Refining an antibody Fv against a bacterial four-helix bundle

A tyrosine near the end of the last helix is the landmark of this site on a bacterial four-helix bundle protein. Around it lie hydrophobic side chains, two lysines and two acidic residues. The structures and outcomes described here all come from computational prediction, and real binding may differ.

Target sequence: MAFKFESLKIWKESVKFASEVYDLTKKFPKSEQFGLTNQLNRAAVSISLNIAEGEGRGSDSDLSRFIRIAIGSLNEVVTILHVCLDQKYISQKEFDIFYKRCENISKMLHGFLNYLKL

Starting Fv: VH: QVQLVQSGAEVKKPGSSVKVSCKASGGISKYSYFSWVRQAPGQGLEWMGGILLTNGATNYAQKFQGRVTITADESTSTAYMELSSLRSEDTAVYYCARLDIEVLDSFFWGQGTLVTVSS VL: DIQMTQSPSSLSASVGDRVTITCRASQSVSYFLNWYQQKPGKAPKLLIYAADSLESGVPSRFSGSGSGTDFTLTISSLQPEDFATYYCQQTDTPRQTFGQGTKVEIK

Predicted structure:
């Protein structure tokens, strides 16, 4: 029996994104193991965790609240990507790719939230 | 894979009502948003209203407020639009459309239902 | 309600031409704008959602751009099957609205 939140397309997309962030951070310096590597990975995973928790609360109001928290985690990802670019841990090309992924997820989260307020 | 099949064409007299159905063959989820859009002969698309299945909330274009009622039956995967006090200007093709609100791109249209209002 | 104004109302073009259609909103709709193609006697077909995201199965010659109040649909090299009417739609507010349409005709 599958969990209800597993059928949410935005949840699936955010889990896939988190996995890609983990791949990106594998090349980060060991000195960042408990710094930017940890922070970026946690923020990316938190997007999907908050979507799942919101679905599990059983009301549109609670789901909306947790979608807003997921947007906050996405903003953390974007902020950390800027720092990683400035520190040259990622290339401009890598930044552009992940930034675009963040924009797409942001559009889906805001769209979902916008309709849930109806 | 999802198909929206609408009820057949109707001919109505002024002052009467019409109710058009829209059945989703692939089922519907609570995250479905159904909307109704009409198109008079030679004219553009006109949004009439929609219903969000998670809570049954409806919104109607101001032009149709008071004349249109949109409902849905999740058990039969069917959305309905009823337009009352019909006039000749209501002669149009009426489309239903379904959006999956979580991804914004799962957008499907029914085939359209011609409603002709004439004496 | 948000008024959506398309330009031009119609245009004539040849196969291979670059075609640009604009849509202006009376107030910001952020990126909540869709583009549709409609051929005579058929239901509309989604081309672009969220201003610039290409729908699955839509050819890459179609692209969308813009945010806020000004949006553009571009067909980079017009094909015979692209002669149709195109509509924009804002979905930012509960009372959604369509533009009046742009008819693209063969020259």
């Amino acid at each position: 029996m599958a969990f209800k939140f597993e059928s949410l397309k935005i949840w699936k997309e955010s889990v896939k994104f988190a996995s890609e962030v983990y791949d990106l951070t594998k090349k980060f310096p060991k000195s960042e193991q408990f710094g930017l590597t940890n922070q970026l990975n946690r923020a990316a995973v938190s997007i999907s965790l908050n979507i799942a928790e919101g679905e599990g609360r059983g009301s549109d109001s609670d789901l909306s609240r947790f979608i807003r928290i997921a947007i906050g985690s996405l903003n953390e990802v974007v902020t950390i990507l800027h720092v990683c670019l400035d520190q040259k841990y990622i290339s401009q090309k890598e930044f552009d790719i992940f930034y675009k992924r963040c924009e797409n997820i942001s559009k889906m989260l805001h769209g979902f939230l916008n309709y849930l307020k109806l | 894979q999802v198909q929206l099949v609408q009820s057949g064409a109707e001919v109505k007299k002024p002052g009467s009502s019409v109710k058009v159905s829209c059945k989703a063959s692939g089922g519907i989820s609570k995250y479905s948003y159904f909307s109704w859009v009409r198109q008079a002969p030679g004219q553009g698309l006109e949004w009439m209203g929609g219903i969000l299945l998670t809570n049954g909330a409806t919104n109607y274009a101001q032009k149709f407020q008071g004349r249109v009622t949109i409902t849905a039956d999740e058990s039969t995967s069917t959305a309905y639009m009823e337009l009352s006090s019909l006039r000749s200007e209501d002669t149009a093709v009426y489309y239903c459309a379904r959006l999956d609100i979580e991804v914004l791109d799962s957008f499907f249209w029914g085939q359209g239902t011609l409603v002709t209002v004439s004496s | 309600d948000i008024q959506m104004t398309q330009s031009p109302s119609s245009l004539s073009a040849s196969v291979g031409d670059r075609v640009t259609i604009t849509c202006r909103a009376s107030q910001s709709v952020s990126y909540f704008l869709n583009w549709y193609q409609q051929k005579p006697g058929k239901a509309p077909k989604l081309l672009i959602y969220a201003a610039d995201s290409l729908e699955s199965g839509v050819p890459s010659r179609f692209s969308g751009s813009g945010s806020g109040t000004d949006f553009t649909l571009t067909i980079s090299s017009l094909q015979p099957e692209d002669f149709a009417t195109y509509y924009c739609q804002q979905t930012d507010t509960p009372r959604q609205t369509f533009g009046q349409g742009t008819k693209v005709e063969i020259k």

Numbering is sequential along each chain and follows no antibody scheme. Antibody residues are marked VH or VL, and unmarked residues belong to the target.

In the starting model, the landmark Tyr115 is surrounded by VH Tyr33, VH Leu99 and VH Ile101, and hydrogen-bonds to VL Gln96. CDR-H1 reaches Glu55, CDR-H3 runs across Leu8, Lys9 and Phe112, and VL meets the helix between Lys107 and Asn114. Each mutant is made from, and compared with, the best design so far, called the incumbent.

1. The first mutant changes VH tyrosine 31 to arginine, VH threonine 54 to isoleucine, VH leucine 99 to serine and VH leucine 104 to histidine. It ranks far worse, and the calculation cannot place it reliably on the target. In the incumbent, VH Tyr31 lies against Leu8, Leu63 and Phe112 and hydrogen-bonds to Glu55, while VH Thr54 hydrogen-bonds to Asp60. The two CDR-H3 leucines touch Tyr115 and Gly111. Making three packing residues more polar while removing the threonine hydroxyl plausibly disrupts the fit, but no single mutation can be blamed.

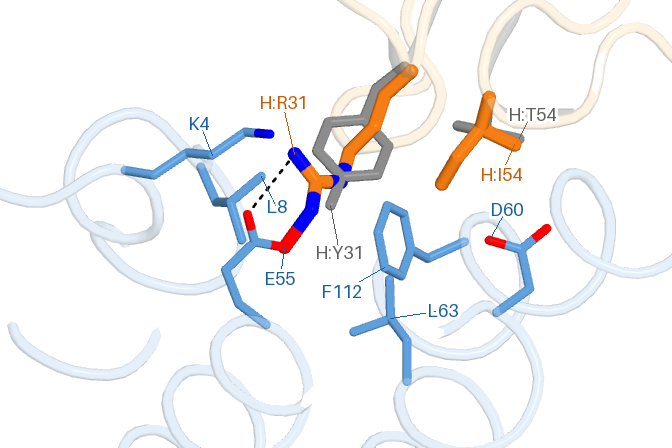
VH tyrosine 31 to arginine and VH threonine 54 to isoleucine near Leu8, Glu55, Asp60 and Phe112, with old side chains gray, new ones orange and target residues blue. Throughout, dashed lines are the polar contacts of just the one model drawn; the text follows the consensus of the predictions, so the two can differ.

2. VH lysine 30 to tyrosine is combined with VH tyrosine 31 to arginine, VH tyrosine 33 to leucine and VH isoleucine 101 to valine. The modelled interface deteriorates. VH Tyr30 trades the salt bridge to Glu55 for a hydrogen bond and packing. VH Arg31 forms salt bridges with Glu55 and Asp60 and touches Phe112 and Tyr115, but leaves Leu8 and Leu63. The smaller VH Leu33 loses Tyr115, and VH Val101 no longer holds Phe112, Tyr115 or Leu116. VH Leu99 also loses Tyr115, although VH Leu52 moves onto it. The new charge pairs apparently do not repay the lost packing.

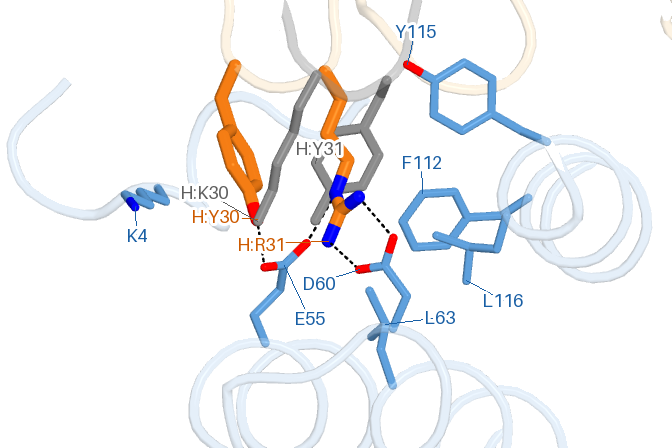
VH tyrosine 31 to arginine and VH lysine 30 to tyrosine, with Lys4, Glu55, Asp60, Phe112 and Tyr115.

3. VH tyrosine 31 to lysine, made alone in CDR-H1, is disfavored by the calculation. Lysine keeps contact with Leu8 and Phe112, but gives up Leu63 and the hydrogen bond to Glu55 without forming a salt bridge. A broad ring with a polar tip probably suits this partly hydrophobic patch better than a flexible charged chain. A nearby acid does not guarantee that a lysine will pair with it.

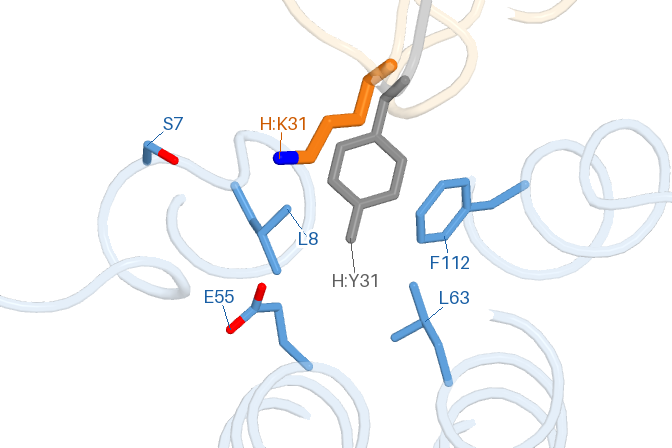
VH tyrosine 31 to lysine beside Leu8, Glu55, Leu63 and Phe112.

4. This mutant carries VH asparagine 55 to tyrosine, VH leucine 99 to isoleucine, VL phenylalanine 32 to leucine and VL aspartate 52 to isoleucine. Predicted binding is greatly reduced, and no dependable complex emerges. VH Asn55 originally just grazes Asp60, Leu116 and Leu118, whereas VH Leu99 rests on Tyr115. VL Phe32 covers His110 and Gly111, where the absence of a glycine side chain leaves room for a flat ring. VL Asp52 pairs with Lys107, which isoleucine cannot do. Losing the ring and the charge may matter, though their effects are not separated from the others.

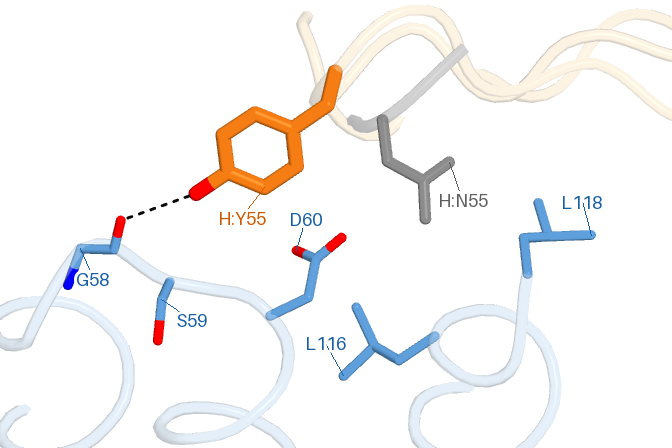
VH asparagine 55 to tyrosine near Asp60, Leu116 and Leu118.

5. VL aspartate 92 to asparagine, in CDR-L3, is expected to help. Aspartate makes a backbone hydrogen bond with Asn114; asparagine keeps it and adds a side-chain bond to the same residue. The two side chains are similar in size, but the amide can donate as well as accept, which likely makes it the better partner. Elsewhere, VL Thr91 gains a backbone hydrogen bond with Tyr115, VL Phe32 reaches Lys107 and VH Leu104 reaches Met108. Contacts from VH Tyr31 to Leu63, VH Tyr33 to Leu118 and VH Thr54 to Asp60 weaken or disappear. This mutant becomes the incumbent.

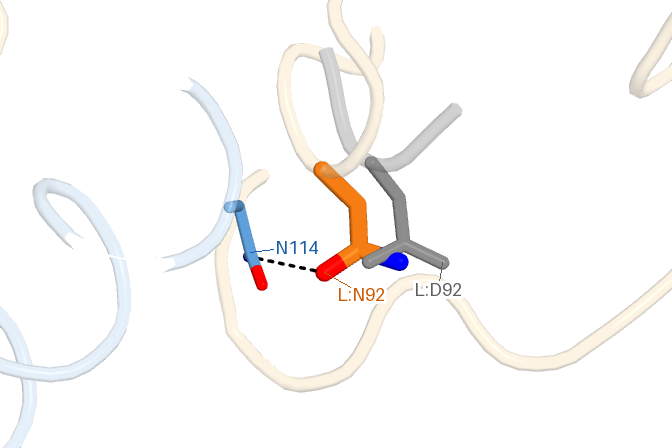
VL aspartate 92 to asparagine beside Asn114.

6. The mutations here are VH tyrosine 31 to arginine, VH tyrosine 33 to aspartate, VH valine 103 to isoleucine and VL aspartate 52 to glutamate. The calculation strongly disfavors them and settles on no trustworthy binding mode. The last two are conservative changes to residues that meet Lys9 and Lys107. The first two put charges where aromatic rings lay against Leu8, Phe112 and Tyr115. Those seem the likelier cause, since burying a charge is costly, but the mutant does not isolate them.

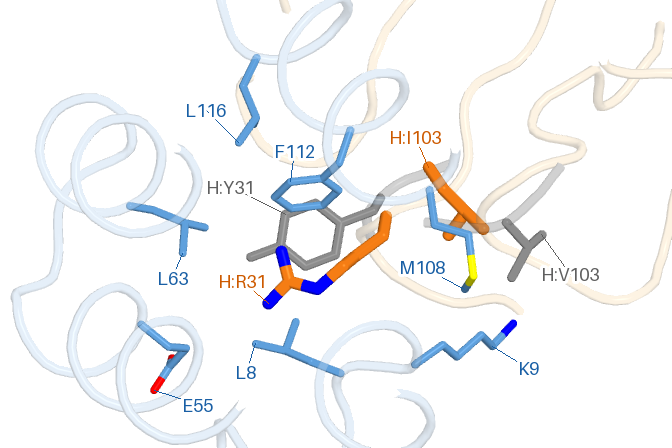
VH tyrosine 31 to arginine and VH valine 103 to isoleucine, overlaid on the incumbent's pose with Leu8, Lys9, Met108 and Phe112.

7. VH isoleucine 28 to phenylalanine accompanies three CDR-H3 mutations: VH leucine 99 to phenylalanine, VH glutamate 102 to aspartate and VH valine 103 to asparagine. The modelled interface improves. VH Phe99 keeps the contact with Tyr115, now with an aromatic surface. The shorter VH Asp102 retains Leu8, Phe112 and the hydrogen bond to the Lys9 backbone. It stops packing against Lys9, and exchanges a bond to the Ile10 backbone for packing on that residue. VH Asn103 touches Lys9 as valine did, and position 28 has no stable contact before or after. VH Lys30 and VH Tyr31 re-engage Glu55, while a salt bridge from VH Asp100 to Lys9 is lost. The credit belongs to the set, and all four mutations join VL Asn92 in the new incumbent.

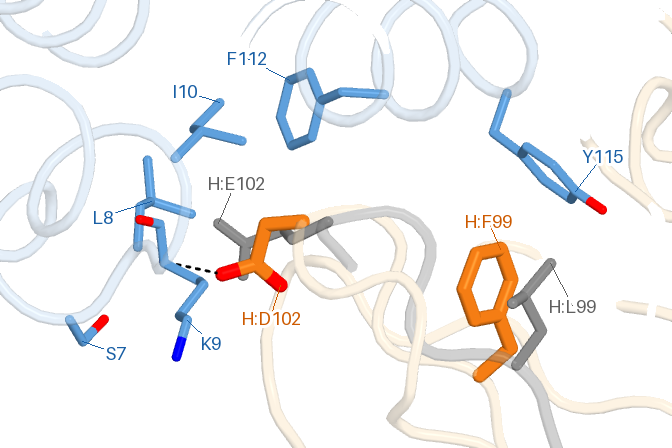
VH glutamate 102 to aspartate and VH leucine 99 to phenylalanine, with Leu8, Lys9, Ile10, Phe112 and Tyr115.

8. With VH tyrosine 33 to phenylalanine, predicted binding is essentially unchanged. Either ring lies against Tyr115, which suggests that the hydroxyl contributes little. VL Ala50 gains a backbone hydrogen bond with Lys107 and VL Asp52 a salt bridge with Lys100, while VH Tyr31 stops packing on Glu55. These shifts bring no net advantage, so the incumbent keeps its tyrosine.

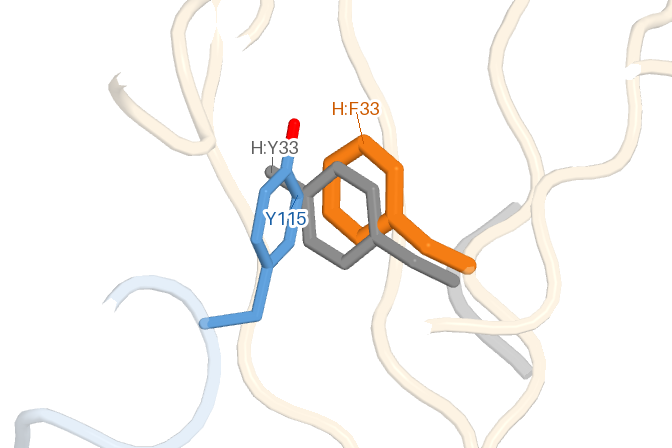
VH tyrosine 33 to phenylalanine beside Tyr115.

9. VL arginine 95 to proline is expected to hurt. Neither residue makes a lasting contact with the target, but nearby in CDR-L3, VL Thr91 loses its bond with Tyr115 and VL Asn92 its side-chain bond to Asn114. VL Phe32 also leaves Lys107. Gains elsewhere, including packing on Leu116 and Leu118, do not compensate. A second proline directly after VL Pro94 probably restricts the loop to a less suitable shape. A residue can thus matter without touching the target.

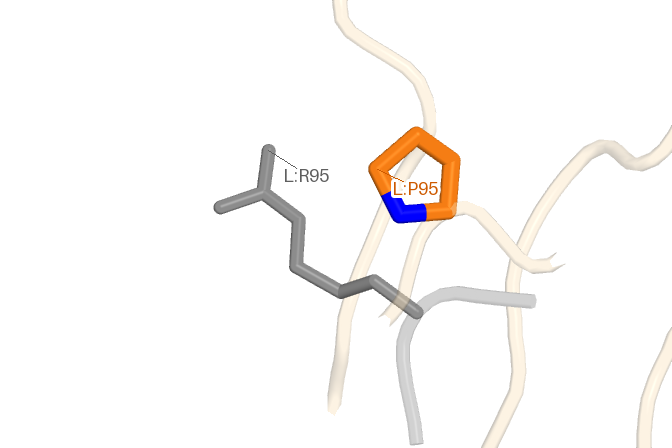
VL arginine 95 to proline, with no target residue close enough to be drawn.

10. This mutant combines VH leucine 52 to tryptophan, VH threonine 54 to leucine, VH phenylalanine 99 to leucine and VH isoleucine 101 to lysine. It ranks far below the incumbent, with no credible placement on the target. The two CDR-H2 positions previously only skim Tyr115, Leu116 and Asp60, and both become bulkier. Leucine at 99 is compatible with the earlier complexes, so it is unlikely to explain the result alone. A charge replacing VH Ile101 against Phe112 and Tyr115 is a stronger suspect, as is crowding by tryptophan.

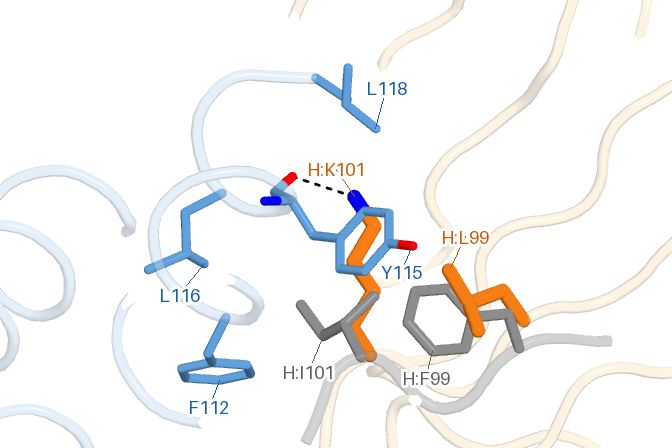
VH isoleucine 101 to lysine and VH phenylalanine 99 to leucine near Phe112, Tyr115 and Leu116.

11. VH lysine 30 to tyrosine, VH leucine 52 to isoleucine, VL tyrosine 31 to methionine and VL threonine 91 to valine are made together. The modelled interface deteriorates sharply. VH Tyr30 touches Lys4 but abandons the salt bridge with Glu55, and VH Ile52 moves to Leu118. VL Met31 keeps Lys107 and adds His110, while the backbone hydrogen bond at VL position 91 switches from Tyr115 to Asn114. VH Leu104 slides from Lys107 and Met108 to Gly111, and VH Asp105 pairs with Lys9. This suggests a shifted fit, although the contacts do not fully explain so large a decline.

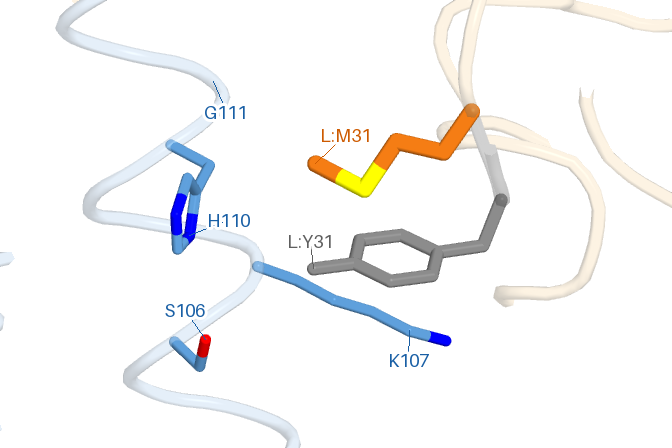
VL tyrosine 31 to methionine near Ser106, Lys107, His110 and Gly111.

12. VH phenylalanine 107 to tryptophan leaves the ranking about level. This CDR-H3 position has no persistent target contact with either ring. VH Ile101 picks up Leu116, but to no evident benefit, and the mutation is not kept.

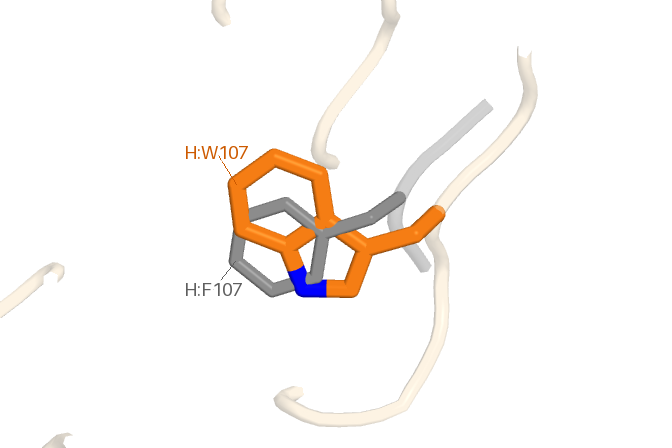
VH phenylalanine 107 to tryptophan, with no target residue within drawing range.

13. The calculation is indifferent to VH threonine 54 to valine. In the incumbent, this CDR-H2 threonine only brushes Asp60, and the similarly shaped valine brushes Asp60 and Leu116. With the original hydrogen bond already gone, removing the hydroxyl presumably costs little. Threonine stays.

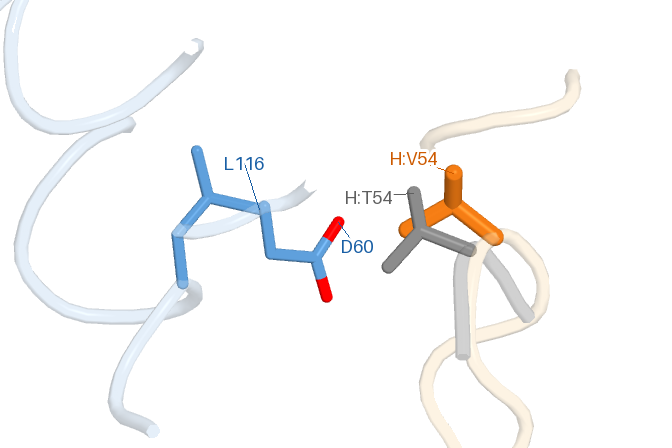
VH threonine 54 to valine near Asp60 and Leu116.

14. VH tyrosine 31 to methionine is joined by VH leucine 52 to valine, VH isoleucine 101 to threonine and VL phenylalanine 32 to glutamine. Predicted binding falls steeply, and the orientation on the target becomes uncertain. VH Leu52 is peripheral, but the other three residues cover much of the site. VH Tyr31 spans Leu8, Glu55, Leu63 and Phe112; VH Ile101 meets Phe112 and Tyr115; and VL Phe32 lies over Lys107, His110 and Gly111. Removing two rings and making the isoleucine smaller and polar probably sacrifices too much packing at once.

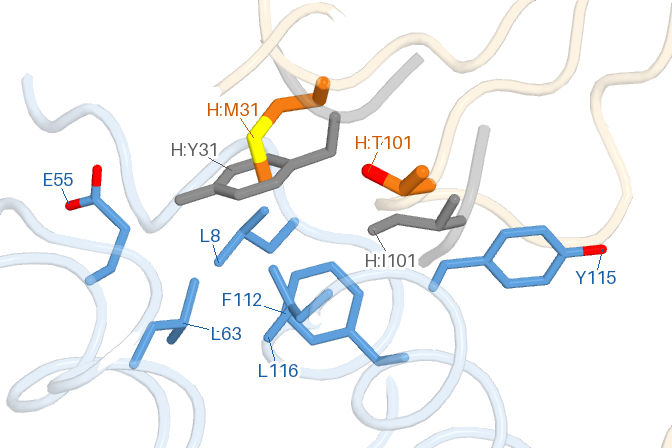
VH tyrosine 31 to methionine and VH isoleucine 101 to threonine, with Leu8, Glu55, Leu63, Phe112 and Tyr115.

The best design overall is mutant 7, which ranks far better than the start and has a confidently predicted interface. It carries VL Asn92 together with VH Phe28, VH Phe99, VH Asp102 and VH Asn103.

Final Fv: VH: QVQLVQSGAEVKKPGSSVKVSCKASGGFSKYSYFSWVRQAPGQGLEWMGGILLTNGATNYAQKFQGRVTITADESTSTAYMELSSLRSEDTAVYYCARFDIDNLDSFFWGQGTLVTVSS VL: DIQMTQSPSSLSASVGDRVTITCRASQSVSYFLNWYQQKPGKAPKLLIYAADSLESGVPSRFSGSGSGTDFTLTISSLQPEDFATYYCQQTNTPRQTFGQGTKVEIK

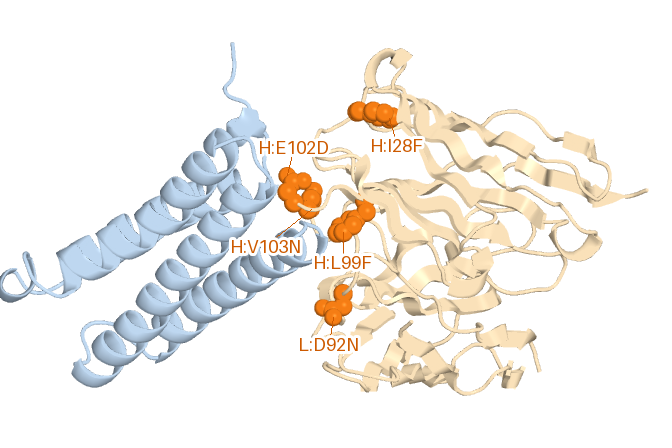
The whole final complex, with the target pale blue, the Fv pale orange and side chains that differ from the start as orange spheres.

Against this target, the predictions favor hydrophobic cover for Tyr115 and Phe112: tyrosine or phenylalanine at VH 33, isoleucine at VH 101 and, as part of a combination, phenylalanine at VH 99. At VH 31 they favor tyrosine, which serves both the hydrophobic patch and Glu55. The best model also has a ring at VL 32 over Gly111, and an acid at VH 102 bonded to the Lys9 backbone.

Around this center, the favored arrangement pairs VH Lys30 with Glu55 and VL Asp52 with Lys107. CDR-L3 supplies hydrogen bonds to Asn114 and Tyr115, with asparagine preferred over aspartate at VL 92. Conservative changes at VH 54 and VH 107 make little predicted difference. The clearest changes to avoid are lysine at VH 31 and proline at VL 95. On the less direct evidence of combined mutants, the predictions also discourage shrinking the central packing residues or making them polar or charged.